Q: The target is a HIT family protein from Mycobacteriales, possibly one domain of it: MVRWAMTVVVDNTNVVRAGVPSSLDSGCPACGFSLWLPIAELSVSRVGLYDDARFPGRVIVSAIEHFDHLDDVEPSYLAQFMVDVQRVSSALRSLGDVERTNMAILGNRDAHVHAHVFPRRLDDANAGRAPWDQAPPHTKLSPETRNRICSEIRYALLG

The starting design is a 91-residue minibinder: MRRFERDFLRQLAVVQGAGHAAVQRLQAVYRRKRRGDPAAAAEEEALEAEIDELVRRESDLFDDANAKLDAYEAFGGGSDEEFEEYLRRNQ

Modelled complex:
């Protein structure tokens, strides 16, 4: 029997609430790419929390379908993927102290198309710089912080 | 859908609606605090506390709903009334 998960499903009509968990939590069947802590399923993407206390609320927006390279993605799918990234950026900026978001589409380790979205705050140790530029050493989120921030992002996406 | 599932979804919608409203207020309150509004710091603290409580309530709702799914599977299915009686006997 499929269990209720805190992951939300957000559609084009303003969404939604806790839904039946997506089987996409089992990772990409082509490459095994998976999210650490799923937050939401959007139109063509899944959103999960990235474990990085330097930027609390840093997320991955991962294409549901497998593509090795961004330029492999059909233009209409890519347009919708970027709308999903836009929704996540808006949700992060609705959190109290997030001033801006940064995005990076990389793939050096995991070839599955995904975007990192970084919430940026005035008190970041490397404020004014790219997320990777002079950033302090990586630090993990506490369980309390990750639970709180996942819920805040879900609540923001529900609008 | 079983009665306990409908009850869960109804309660969850209330909690999530309150969470959405609280998060919508955070951005405006934070901006007021940055501008030096003396009331904003206390308001931000109250909103953060409200969100913490909503997160706790949401987690409890999911735990209860999933525990009831486990119990329903062990019960083997049936009417809402039969399942609720099963739960009473197996507290």
């Amino acid at each position: 029997m499929v269990r209720w998960a805190m992951t939300v499903v957000v559609d084009n009509t303003n969404v939604v609430r806790a839904g039946v968990p997506s089987s996409l939590d089992s990772g990409c069947p082509a490459c095994g790419f998976s999210l650490w802590l799923p937050i939401a399923e959007l139109s063509v993407s899944r959103v999960g929390l990235y474990d990085d206390a330097r930027f609390p609320g840093r997320v991955i927006v991962s294409a549901i379908e497998h593509f090795d390279h961004l330029d492999d993605v059909e233009p209409s799918y890519l347009a919708q993927f970027m709308v999903d990234v836009q929704r996540v950026s808006s949700a992060l900026r609705s959190l109290g102290d997030v001033e801006r978001t940064n995005m990076a589409i990389l793939g050096n380790r995991d070839a599955h198309v995904h975007a990192h979205v970084f919430p940026r705050r005035l008190d970041d140790a490397n404020a004014g710089r790219a997320p990777w530029d002079q950033a302090p050493p990586h630090t993990k989120l506490s369980p309390e912080t990750r639970n709180r921030i996942c819920s805040e992002i879900r609540y923001a996406l529900l609008g | 859908m079983r009665r306990f599932e409908r009850d869960f979804l109804r309660q969850l919608a209330v909690v999530q609606g309150a969470g959405h409203a609280a998060v919508q207020r955070l951005q405006a309150v934070y901006r007021r605090k940055r501008r030096g509004d003396p009331a904003a710091a206390a308001e931000e603290e109250a909103l953060e506390a409200e969100i913490d409580e909503l997160v706790r309530r949401e987690s409890d709702l999911f735990d209860d709903a999933n525990a009831k799914l486990d119990a329903y599977e062990a019960f083997g299915g049936g009417s809402d009334e039969e399942f609720e009686e099963y739960l009473r006997r197996n507290q």

How does it sit?

A: Binder helix 1 runs from the target's W4 past Y155 to S94 and E99. Helix 2 meets the target's R148 and Y155 and its N-terminal loop, M1 to M6. All structures and binding effects here are computed estimates, untested by experiment.

Q: Round 1 makes binder mutations L12I, Q27E and I51T. L12 touches target A18, Q27 target S94 and the R93 backbone, and I51 target R148 and E152. What is the predicted effect on binding?

A: Decline, a large one. No reliable pose emerges. Added charge or lost hydrophobic bulk could be responsible, but no mutation is isolated.

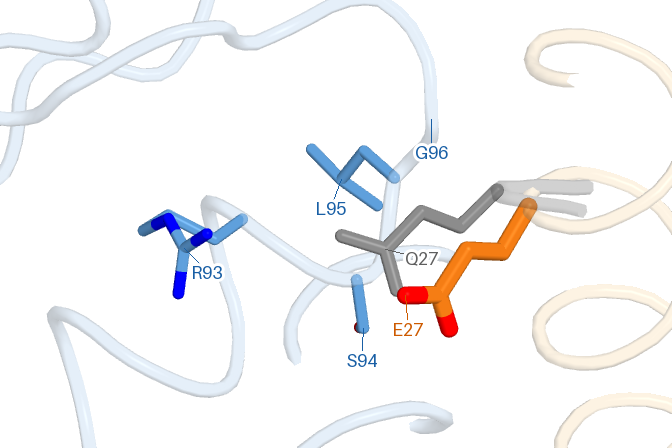
Q27E near target R93 to G96, with the old side chain gray, the new one orange and target residues blue. Only one of the repeated predictions is pictured each time, with dashes for its possible hydrogen bonds; the text goes by what most predictions agree on, which may be fewer bonds.

Q: Round 2 tries Q27M, replacing the hydrogen bond donor to the target's R93 backbone. Is it predicted to be beneficial?

A: No, it is detrimental. M27 still touches target S94, but methionine cannot make that bond, which probably explains the loss.

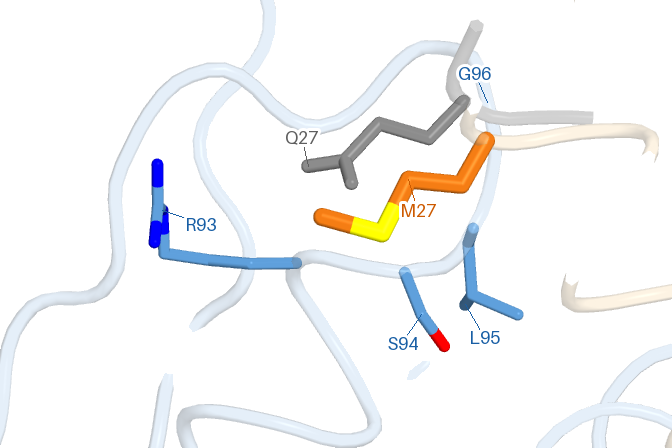
Q27M beside target R93 to G96.

Q: Round 3 combines Q27M with Y30R and S59M. Y30 rests on target G96 and D97, and S59 has no stable partner. Does modelled binding improve?

A: Yes, and this becomes the incumbent. R30 forms a salt bridge with target E152 and a hydrogen bond to the L95 backbone, M59 reaches target M6, and M27 adds target G96. Since Q27M alone loses, one or both companions probably supply the gain.

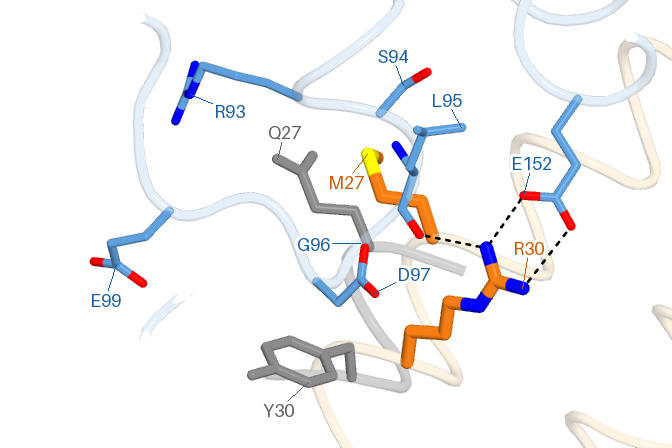
Y30R and Q27M near target S94, L95, G96 and E152.

Q: Round 4 is F62L, where the ring lies against target W4, A5 and M6. Is it expected to raise binding?

A: It isn't; binding is essentially flat, and the incumbent stays. Leucine touches the same residues, so the ring seems dispensable.

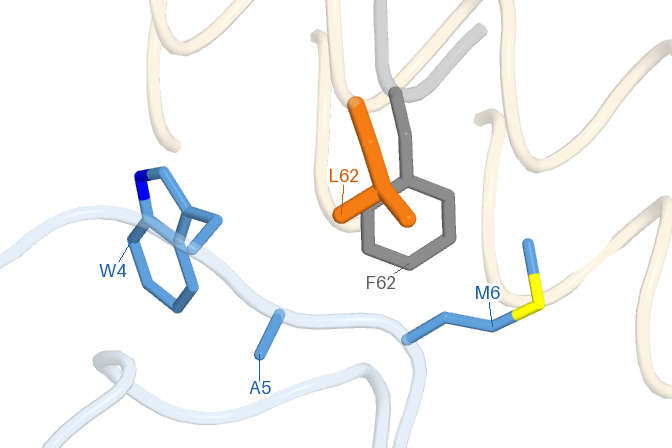
F62L against target W4, A5 and M6.

Q: Round 5 pairs G19W with D52Q. G19 grazes target Y155, and D52 forms a salt bridge with target R148. Does predicted affinity fall?

A: Yes, sharply, leaving no trustworthy pose. Tryptophan may be too large, and glutamine gives up the charge pairing; either could matter.

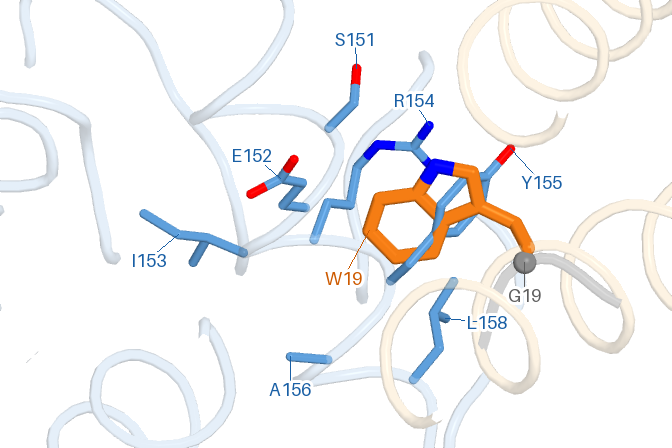
G19W, laid onto the earlier pose, near target S151, Y155 and L158.

Q: Round 6 brings E48V, F62Y and L69W. E48 pairs with target R148 but lies near E152, F62 covers target W4 to M6, and L69 touches target M1 and W4. What is the computed result?

A: Decline. Y62 keeps its contacts, but V48 loses the salt bridge and W69 loses target W4. Either loss might explain it.

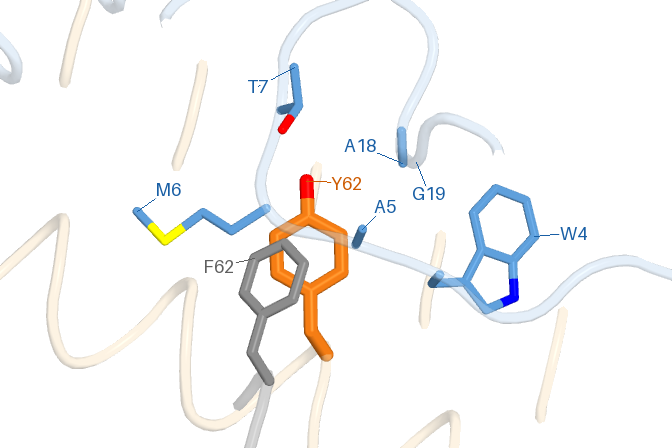
F62Y beside target W4, A5 and M6.

Q: Round 7 tries G19L, M27E and R31E. G19 brushes target Y155, M27 sits on target S94 and G96, and R31 skims G96. Do the predictions count this as beneficial?

A: No, it is severely detrimental, with no dependable pose. The glutamates may be repelled by the target's acidic D97 and E99, though the mutations cannot be separated here.

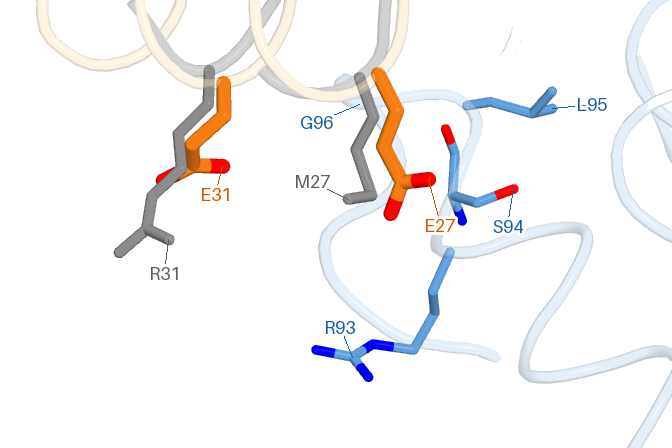
M27E and R31E, laid onto the earlier pose, near target R93 to G96.

Q: Round 8 is V55I, at a valine touching target Y155. Does it enhance predicted binding?

A: No, it reduces it. I55 meets target R148 and S151 instead, so the extra carbon may disturb a close fit.

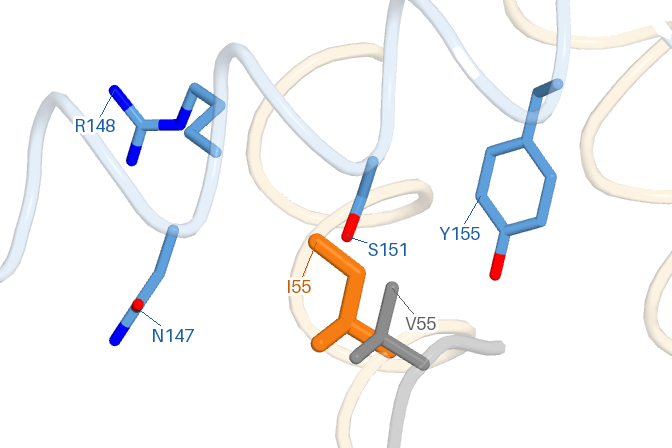
V55I among target R148, S151 and Y155.

Q: Round 9 joins F62I and A65G. F62 lies on target W4 to M6, and A65 only just reaches W4. Say whether modelled binding rises.

A: It does, making a new incumbent. Both positions keep their contacts, while binder R34 loses a hydrogen bond to target G96 and binder E58 loses packing on target Y155. The contacts don't explain the gain, and neither mutation can be credited alone.

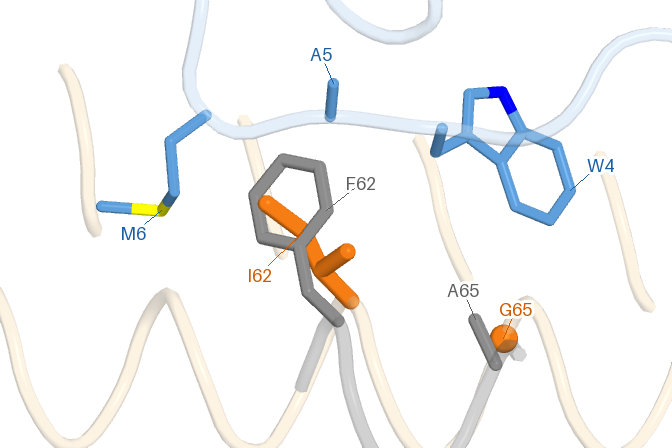
F62I and A65G by target W4, A5 and M6.

Q: Round 10 is G19R, at the glycine grazing target Y155. Does it reduce expected affinity?

A: Yes, greatly; the binder finds no convincing placement. A long, charged side chain probably fits poorly here, close to the target's R154.

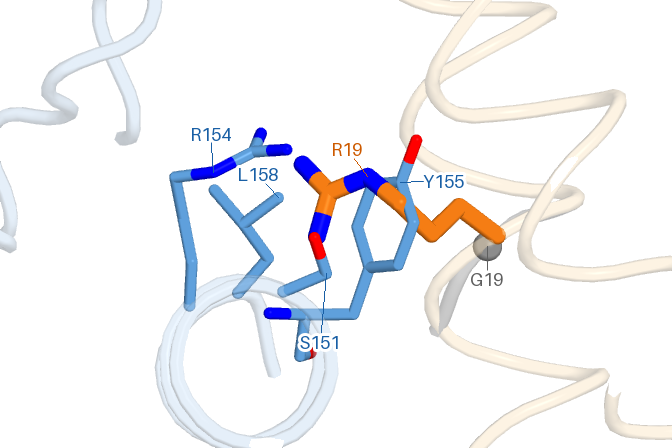
G19R, laid onto the earlier pose, near target R154 and Y155.

Q: Round 11 makes E5D, R34S and N66F. E5 has no lasting contact, R34 pairs with target E99, and N66 touches target R3 and hydrogen-bonds to the W4 backbone. What is the predicted consequence?

A: Decline. The pose shifts, F66 lands on target R17, and neither D5 nor S34 holds a partner. Losing the salt bridge and backbone bond plausibly loosens both ends of the interface.

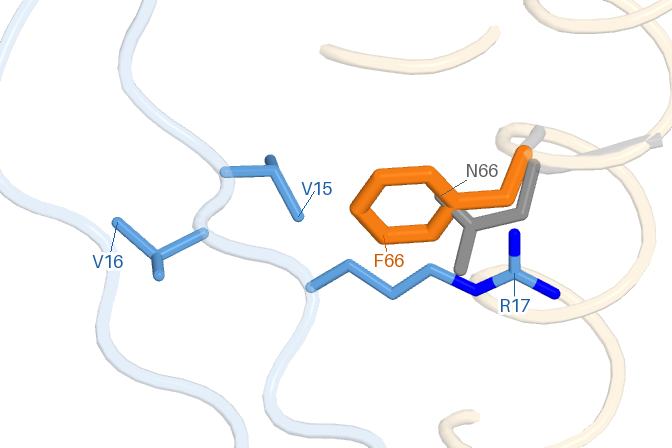
N66F near target V15 to R17, with the old binder laid onto the new pose.

Q: Round 12 tries G19L alone, again beside target Y155. Is it beneficial in the model?

A: Yes, and it becomes the incumbent. L19 packs against target Y155, as binder H20 now does in place of its backbone bond there, and binder R30 gains a salt bridge with target D97. Leucine seems to fill a space unsuited to arginine and perhaps tryptophan. That casts suspicion on round 7's glutamates, although the incumbent differs.

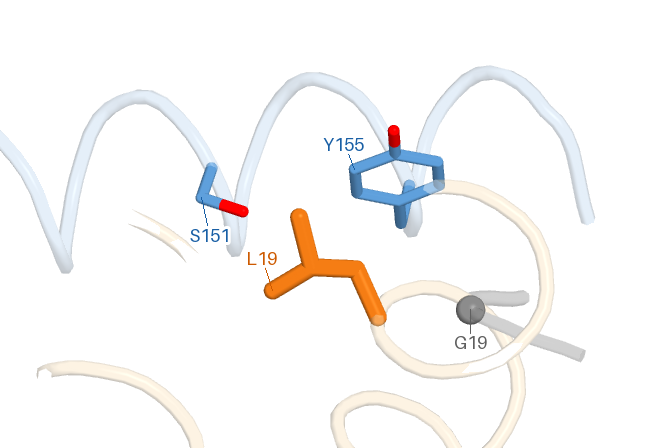
G19L beside target S151 and Y155.

Q: Round 13 is V23L, where valine contacts target E152 and Y155. Is predicted binding enhanced?

A: No, it is about unaltered, so V23 stays. L23 adds target S151, but binder L19 loses target Y155 and binder L26 loses target E152. The changes may cancel.

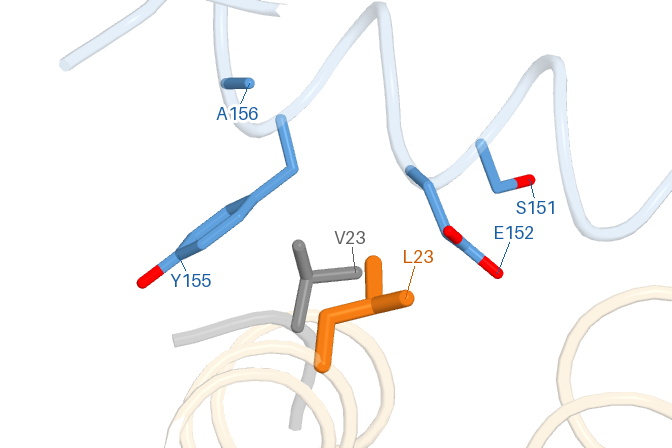
V23L among target S151, E152 and Y155.

Q: Round 14 is D52H. The aspartate pairs with target R148 but also adjoins the acidic E144. Does computed binding rise?

A: It doesn't; it drops. H52 touches only target E144, and binder I51 also loses R148. The salt bridge apparently outweighs the nearby repulsion.

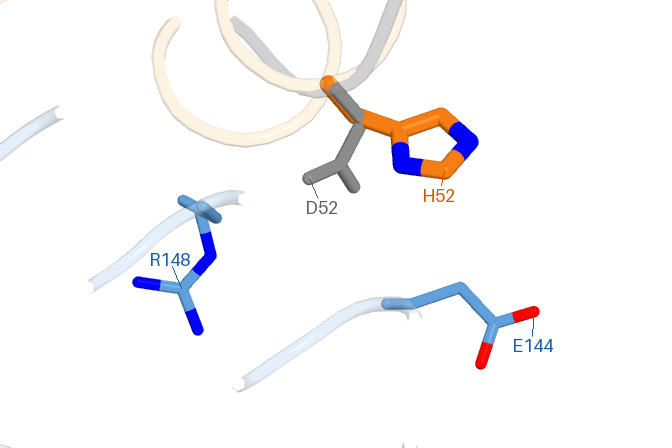
D52H by target E144 and R148.

Q: Round 15 combines L19M, M27I and E73R. L19 touches target Y155, M27 target S94 and L95, and E73 target M1. Is affinity predicted to fall?

A: Yes, it falls. M19 adds target S151, I27 keeps its partners, and R73 scarcely reaches target M1. That weakened contact may contribute, but the cause is unclear.

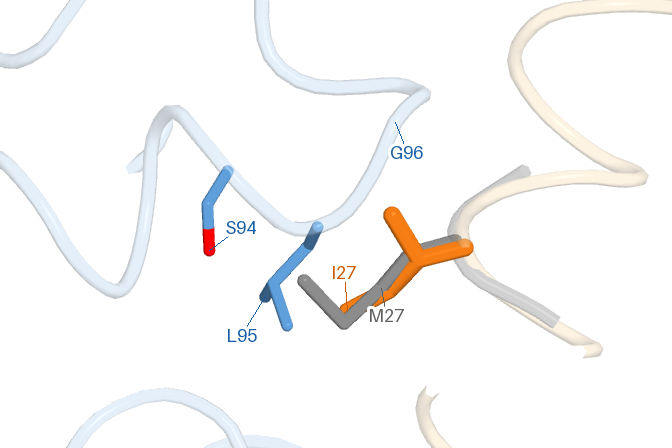
M27I beside target S94, L95 and G96.

Q: Round 16 makes L26M, V55I and E58R, where the old residues touch target E152, N147 and M6, respectively. What is the modelled effect?

A: A steep decline, with no credible pose. V55I also loses alone in round 8, and R58 may be repelled by target R154, but blame cannot be assigned.

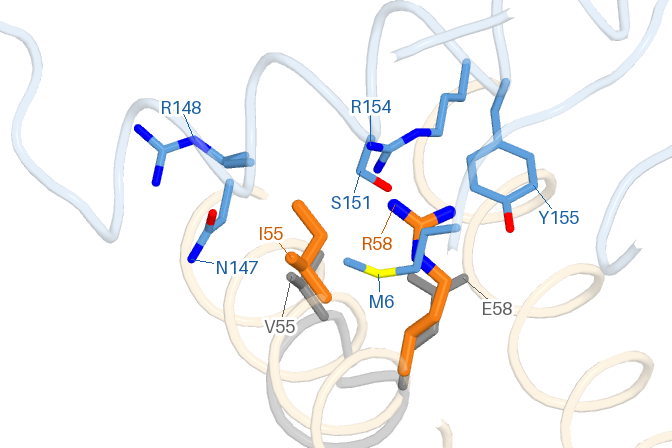
E58R and V55I, laid onto the earlier pose, near target M6, N147 and R154.

Q: Which design is best overall?

A: The round 12 incumbent, carrying G19L, Q27M, Y30R, S59M, F62I and A65G. It is predicted to bind far better than the start, with a confidently modelled interface: MRRFERDFLRQLAVVQGALHAAVQRLMAVRRRKRRGDPAAAAEEEALEAEIDELVRREMDLIDDGNAKLDAYEAFGGGSDEEFEEYLRRNQ

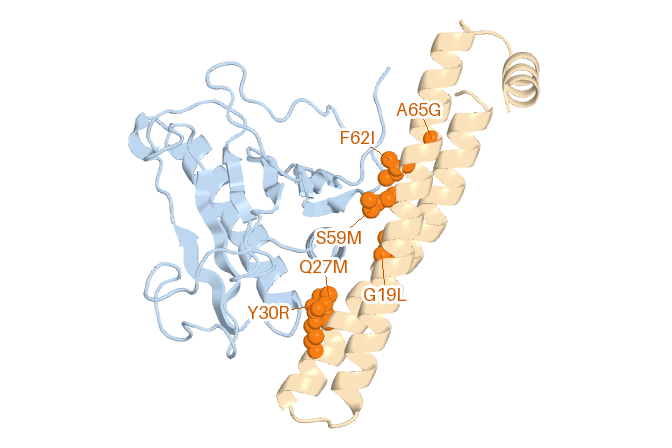
The final complex, with the target pale blue, the binder pale orange and side chains that differ from the start as orange spheres.

Q: What does this target want from a binder?

A: The predictions favor moderate hydrophobic side chains at binder positions 19 and 23, against target Y155, and valine over isoleucine at 55. Along the target's N-terminal loop, the best design uses M59, I62 and L69 for packing, N66 for a backbone hydrogen bond and D70 to pair with target R3.

They also favor complementary charges: binder R30 facing target D97 and E152, binder R34 facing target E99, and binder D52 facing target R148. M27 is supported only alongside R30 and M59.

They argue against arginine at 19 and against giving up the salt bridge at 52. More tentatively, since these appear only in combinations, avoid tryptophan at 19, glutamate at 27 or 31, and removing the polar anchors at 34 and 66.